# Substitutions in a minibinder against TagF

The target is the type VI secretion system-associated protein TagF from Rhodovulum.

Target sequence: MTPATGYFGKIPSAGNVVTQGVPGLVRIALERWMTAHLATRAAWPGCWPRTGLRATLDLEKGTLTALILPSRDRSRRPFPLACCRMPGLDWEAADRWCDGALPTAQAATAGALSPASLGAALAALPVLSGDSPEPGLWVANPPAAEDRPVAQILSDLMGPIGAV

Starting binder: DPKRKIREKAEELRAELRRLGGSDEDVDMIVDNFYDLANMYLDAAGDDFDEDAFDEHLQFQYDFGVSFLKLLKAHR

Modelled complex:
């Protein structure tokens, strides 16, 4: 059980979707989750919380904690960036990890990091210990124990799609 | 040939987005994202490649592209 970091998404320094460090089957599941729930919101970045959307996800092929920001590629095509720690963490450790990752994620979405530099910067973050992962979505407050659809949770956290 | 499947599905998507009244800019953006994500799936699958799962993934991305255009048009 060795913690690892990685990412998936777009950054302005690259022309296409980029990824590093996320195992292939977990990456497929993460891609589908981000596409289904977040990709359209990247077109309206003003609706994203300034400290990012935070998640611990129980994906079919594994768990991860992610700090997720709106982003775009070099051609300005929108898609989020997820900066990931695997396996996922309990909420308190996950939130601390995300705080530590935030300056790196912000630099990446501002175009200041190459794909290689982003990967290296994430790998240099402190390795946090945690207990069993606690799936959930949050911004500032601990996630409530909820069985509501993800779309409803996101509307509560980030507002309706398209800055209504 | 997975790459041929991507191209054929992307062209189906482009045609549908145009039929729905997408601007050239929106159509190009959505189709380019389709290519990016489809190619990432191929890279991720590697030895675990399953043709039926890949076809389903392409349809998932196609359906997303259509839905995204509809959202863009509703909020412009």
């Amino acid at each position: 059980m060795t913690p690892a970091t990685g990412y998936f998404g777009k950054i302005p320094s690259a022309g296409n979707v980029v990824t590093q460090g996320v195992p292939g089957l977990v990456r497929i599941a993460l891609e589908r989750w981000m596409t289904a729930h977040l990709a359209t919101r990247a077109a309206w970045p003003g609706c994203w919380p300034r400290t990012g959307l935070r998640a611990t996800l129980d994906l079919e092929k594994g768990t991860l904690t992610a700090l997720i920001l709106p982003s775009r590629d070099r051609s300005r095509r929108p898609f989020p960036l997820a900066c990931c720690r695997m396996p996922g963490l309990d909420w308190e450790a996950a939130d601390r990890w995300c705080d530590g990752a935030l300056p790196t994620a912000q630099a990446a979405t501002a175009g200041a990091l190459s794909p290689a530099s982003l990967g290296a910067a994430l790998a240099a973050l402190p390795v946090l210990s945690g207990d069993s992962p606690e799936p959930g979505l949050w911004v500032a407050n601990p996630p409530a124990a909820e069985d509501r659809p993800v779309a409803q949770i996101l509307s509560d956290l980030m507002g309706p799609i398209g800055a209504v | 040939d997975p790459k041929r499947k991507i191209r054929e599905k992307a062209e189906e998507l482009r045609a549908e987005l145009r039929r729905l009244g997408g601007s050239d800019e929106d159509v190009d953006m959505i189709v380019d994202n389709f290519y990016d994500l489809a190619n990432m799936y191929l890279d991720a699958a590697g030895d675990d490649f399953d043709e039926d799962a890949f076809d389903e993934h392409l349809q998932f991305q196609y359906d997303f592209g259509v839905s995204f255009l509809k959202l863009l048009k509703a909020h412009r």

All structures here are computed rather than measured, and each effect on binding is a prediction drawn from the modelled interface.

Round 1. Taken alone, the Ala44 to Leu variant is predicted to bind less tightly than the template, the best design so far. Ala44, in the binder's second helix, rests against target Gly24 and Ile28. With leucine, the complex cannot be modelled confidently, perhaps because the site has little spare room. Alanine stays.

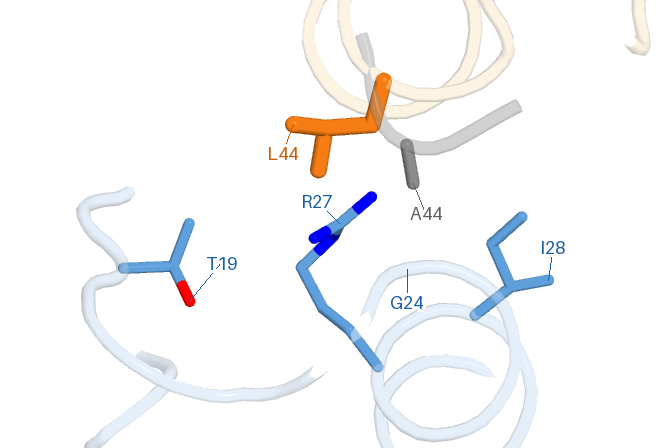
Ala44 to Leu near target Thr19, Gly24, Arg27 and Ile28, with the old side chain gray, the new one orange and target residues blue. Each close-up shows one of several predicted models, with close polar atoms joined by dashes; some don't hold up in repeat predictions, and the text doesn't count them.

Round 2. In this binder, Phe60 to Glu sharply reduces predicted binding. The ring, on the third helix, lies across target Arg32, Thr35 and Ala36. Glutamate could in principle pair with that arginine, yet no reliable pose emerges. The patch probably needs a broad nonpolar surface, and phenylalanine is kept.

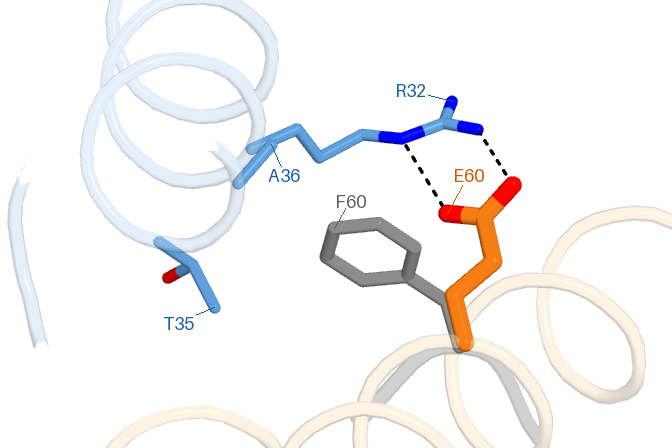
Phe60 to Glu beside target Arg32, Thr35 and Ala36.

Round 3. Carrying Asp43 to Asn, the design is expected to be a weaker binder than the template. Asp43, in the second helix, only grazes target Arg27, and asparagine makes no lasting contact. Binder Met40 gains target Val18, while binder Ala44 leaves Gly24. Aspartate stays, its charge perhaps attracting the arginine even from a distance.

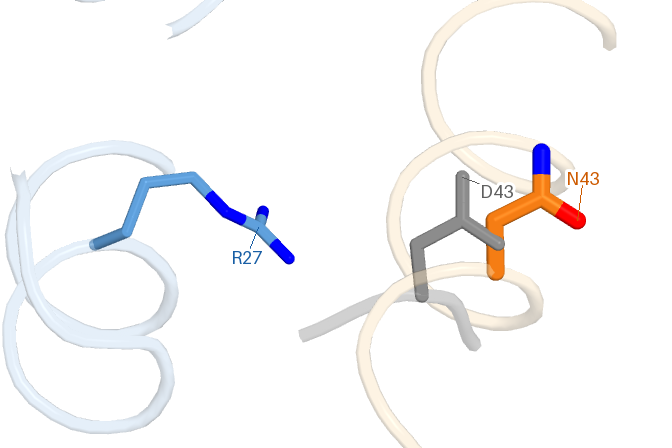
Asp43 to Asn near target Arg27.

Round 4. Against the target, Gln61 to Met is predicted to make a worse binder. From the third helix, glutamine hydrogen-bonds to target Glu31, which methionine merely brushes. The carboxylate likely needs a hydrogen-bond donor here, so the template is unchanged.

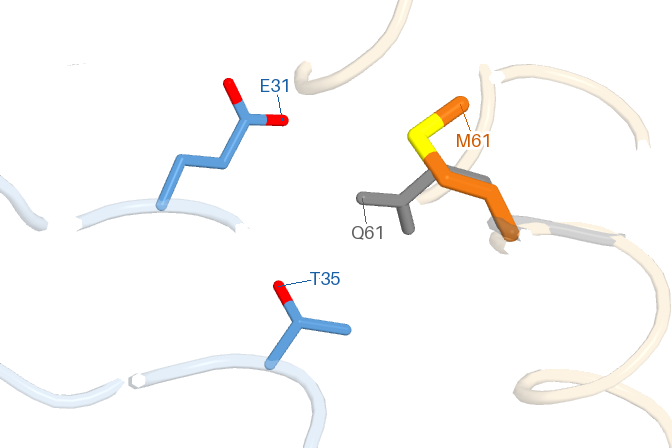
Gln61 to Met beside target Glu31 and Thr35.

Round 5. The Leu37 to Ser variant is expected to bind less tightly than the template. Leucine, in the second helix, packs against target Glu31 and Phe79. Serine hydrogen-bonds to Glu31 instead, but binder His57 and Gln61 lose their own bonds to it, and binder Asp36 leaves target Asn16. The new bond seems poor compensation for nonpolar bulk, so leucine remains.

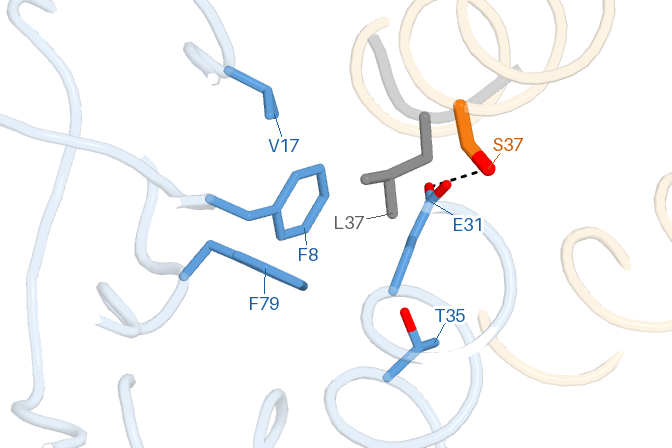
Leu37 to Ser among target Phe8, Val17, Glu31, Thr35 and Phe79.

Round 6. Leu37 to Met leaves predicted binding about the same. Methionine preserves the packing on target Glu31 and Phe79 and reaches Phe8, though binder His57 loses its bond to Glu31 and binder Phe60 slips off target Ala36. Either sizeable hydrophobic side chain appears to serve, and the template keeps leucine.

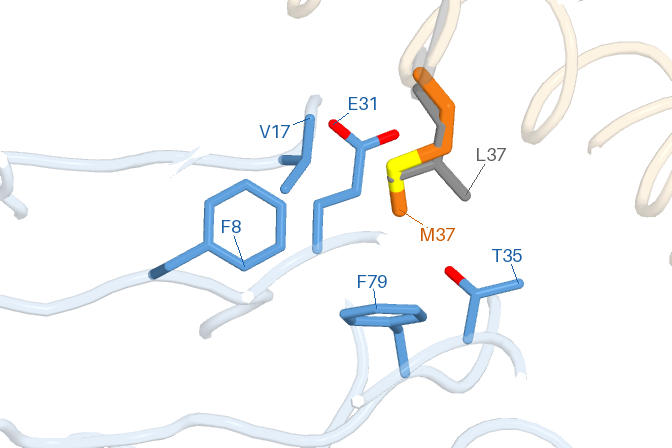
Leu37 to Met among target Phe8, Val17, Glu31, Thr35 and Phe79.

Round 7. With Ala44 to Tyr, the binder is modelled as weaker than the template. Tyrosine trades target Gly24 and Ile28 for Thr19 and Arg27, while binder Met40 and His57 stop packing on target Arg27 and Arg32, respectively. Together with the leucine result, this suggests that the helix sits best with a small residue here. Alanine is retained.

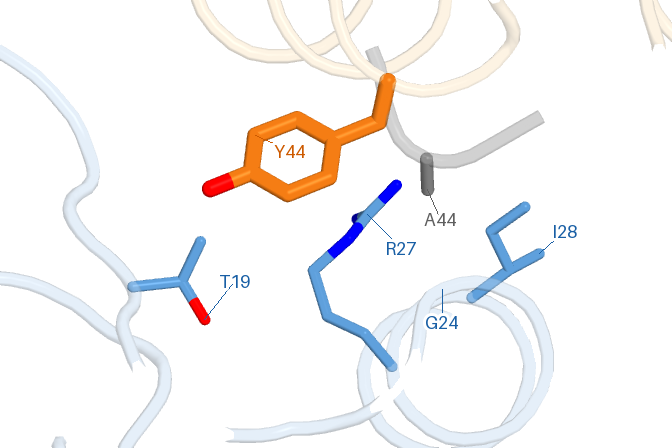
Ala44 to Tyr near target Thr19, Gly24, Arg27 and Ile28.

Round 8. Phe60 to Arg is predicted to make a far worse binder. The ring's packing on target Arg32, Thr35 and Ala36 again gives way to an uncertain pose. Since both charges fare badly, loss of the ring is a likelier cause than repulsion from Arg32 alone. Phenylalanine stays.

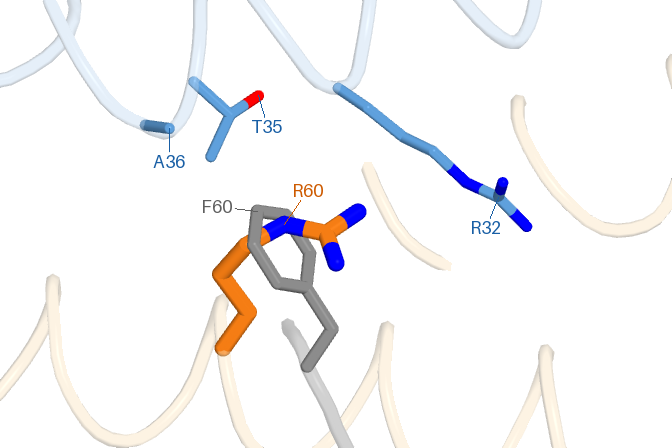
Phe60 to Arg beside target Arg32, Thr35 and Ala36.

Round 9. The Leu71 to Glu variant is predicted to bind more tightly than the template, and it takes over that role. Both side chains, late in the third helix, pack on target Thr40. Binder Met40, Ala44 and Phe64 lose touch with target Phe8, Gly24 and Thr40, respectively, so the contacts do not explain the gain.

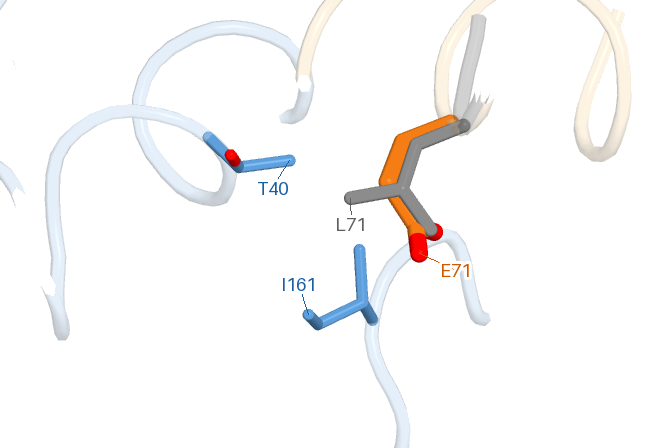
Leu71 to Glu near target Thr40 and Ile161.

Round 10. In this binder, Asp48 to Tyr boosts predicted binding and is carried forward. The position lies in the loop between the second and third helices, and neither residue touches the target consistently in this round. Binder Ala44 regains target Gly24, while binder Leu37 loses Val17. Any benefit may be indirect.

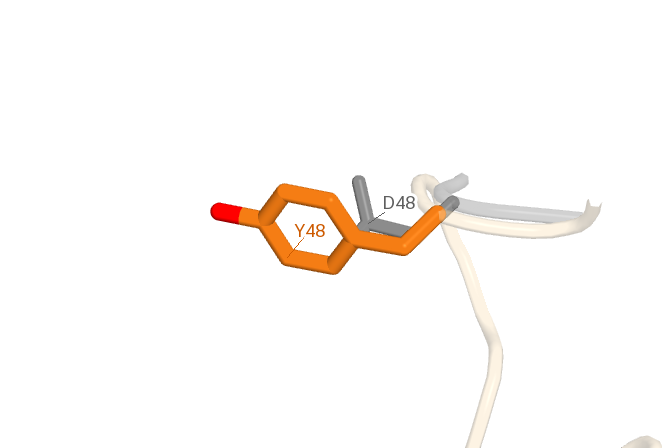
Asp48 to Tyr, with no target residue close enough to be drawn.

Round 11. Carrying Phe64 to His, the design is expected to be a stronger binder, and it becomes the template. Phenylalanine, on the third helix, covers target Thr35 and Ala39, and histidine keeps only Thr35. Binder Met40 leaves target Arg27, but binder Asp36 gains a salt bridge to target Lys10 and binder Gln61 a hydrogen bond to Thr35. The smaller, more polar ring may let these polar pairs settle into place.

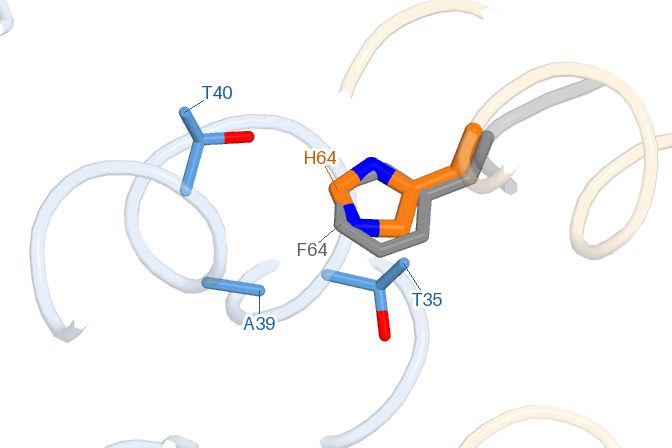
Phe64 to His beside target Thr35, Ala39 and Thr40.

Round 12. Against the target, His57 to Tyr makes for an essentially unchanged binder in the prediction. Histidine, on the third helix, hydrogen-bonds to target Glu31 and Arg32 and packs on the arginine. Tyrosine bonds to and packs on Glu31 alone, hinting that the Arg32 contact is dispensable here. The template keeps histidine.

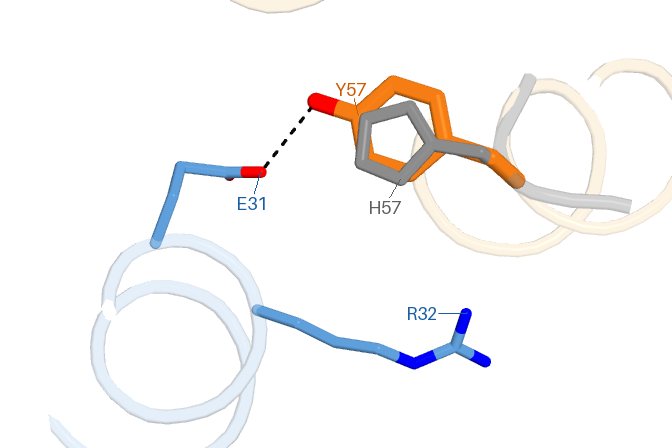
His57 to Tyr beside target Glu31 and Arg32.

Round 13. The Gln61 to Lys variant is computed to bind more tightly than the template, and replaces it. Glutamine hydrogen-bonds to target Glu31 and Thr35. Lysine packs on both, keeps the Thr35 bond and forms a salt bridge with Glu31. Binder His64 gains a bond to the Thr35 backbone, and binder Met40 and Ala44 pack on target Arg27, although binder His57 releases Arg32. Unlike methionine, lysine ends in a charged donor, which plausibly explains their different outcomes.

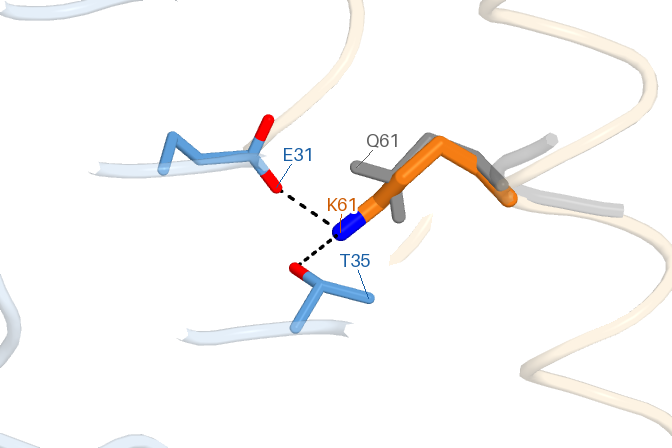
Gln61 to Lys beside target Glu31 and Thr35.

Round 14. Tyr48 to Arg does not appreciably alter predicted binding. In the current template, the loop tyrosine leans on target Leu25, and arginine does likewise, though binder Ala44 loses target Arg27. A long side chain may suffice here, aromatic or not. Tyrosine stays.

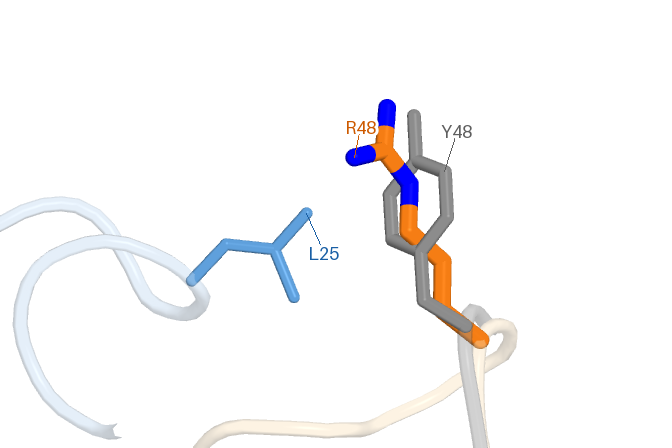
Tyr48 to Arg beside target Leu25.

Round 15. With Phe68 to Tyr, the binder is modelled as weaker than the template. Either ring, on the third helix, packs on target Thr40 and Ala43. The losses are farther off: binder Asn33 drops its hydrogen bond to the backbone of target Pro78, and binder Asp36 its salt bridge to Lys10. Accommodating the hydroxyl may shift the whole binder, so phenylalanine is kept.

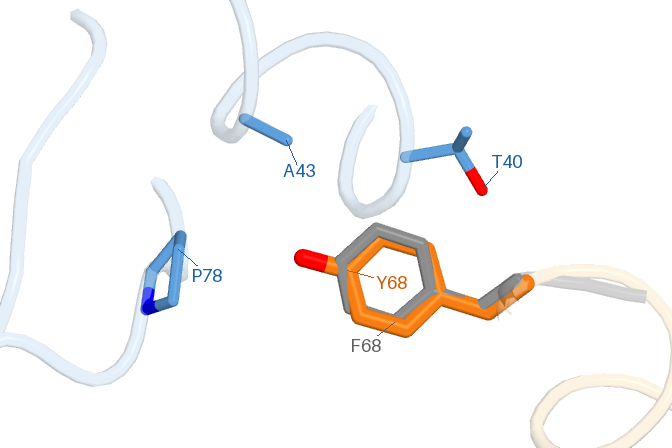
Phe68 to Tyr near target Thr40, Ala43 and Pro78.

Round 16. Met29 to Ser is predicted to make a binder much like the template. Methionine, in the second helix, lies against target Arg77 and Pro78, which serine scarcely reaches, and binder Ala44 loses target Arg27. The packing on this target loop seems to contribute little. Methionine remains.

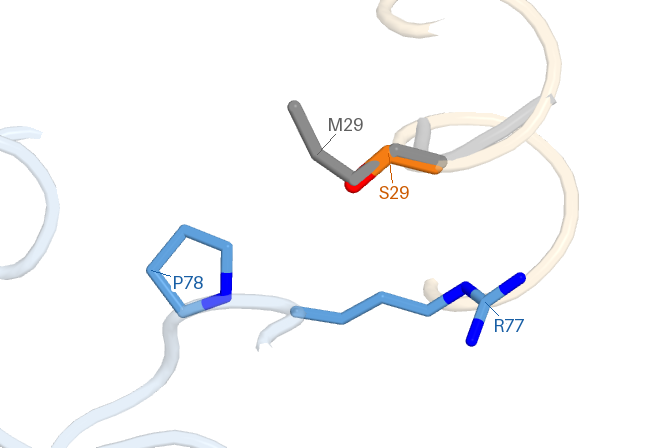
Met29 to Ser beside target Arg77 and Pro78.

Round 17. The Asp36 to Asn variant is predicted to bind far less tightly than the template. Aspartate, in the second helix, forms a salt bridge with target Lys10, packs on Asn16 and Val17, and hydrogen-bonds to the Val17 backbone. Asparagine keeps only the Asn16 packing. Binder Leu37 gains target Phe8, but binder Met40 loses Phe8 and Arg27, and binder Asn33 its bond to Pro78. The carboxylate appears to anchor this region despite the like charge of nearby target Asp73, and it is retained.

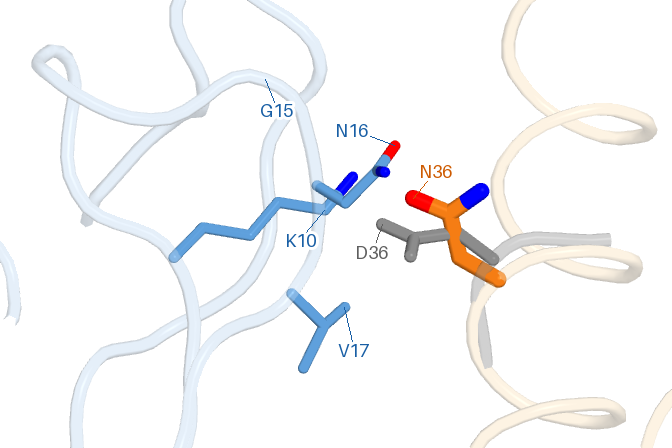
Asp36 to Asn beside target Lys10, Gly15, Asn16 and Val17.

The best design overall is the template from round 13, which carries Asp48 to Tyr, Gln61 to Lys, Phe64 to His and Leu71 to Glu. Its interface is modelled confidently, and it is predicted to bind far better than the starting design.

Final binder: DPKRKIREKAEELRAELRRLGGSDEDVDMIVDNFYDLANMYLDAAGDYFDEDAFDEHLQFKYDHGVSFLKELKAHR

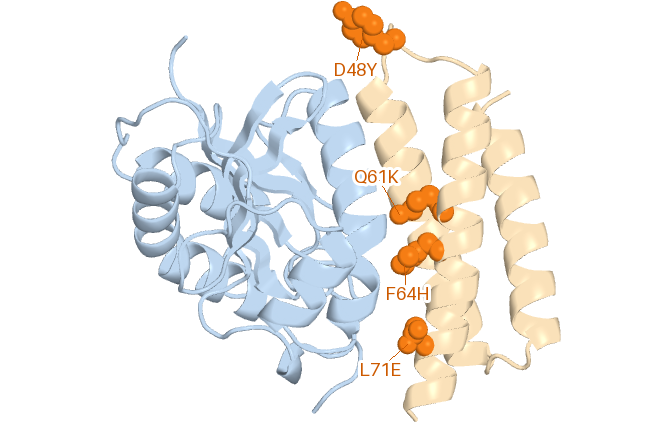
The final complex, with the target pale blue, the binder pale orange and the side chains that differ from the start as orange spheres.

For this target, the predictions favor a binder anchored by Asp36, paired with target Lys10 and the Val17 backbone, and by Phe60, lying over target Arg32, Thr35 and Ala36. Along the second helix, they prefer leucine or methionine at 37 against target Phe79, an acid at 43 near target Arg27, and a small residue at 44 against target Gly24 and Ile28. Along the third, they prefer lysine at 61 for target Glu31, histidine at 64 beside target Thr35, and phenylalanine at 68 on target Thr40 and Ala43.

Glutamate at binder position 71 and tyrosine or arginine at 48 are also favored, for less clear reasons, while 29 and 57 tolerate the substitutions tried. The predictions argue most strongly against neutralizing Asp36 or replacing Phe60 with a charged residue. They also disfavor serine at 37, asparagine at 43, bulk at 44, methionine at 61 and an added hydroxyl at 68.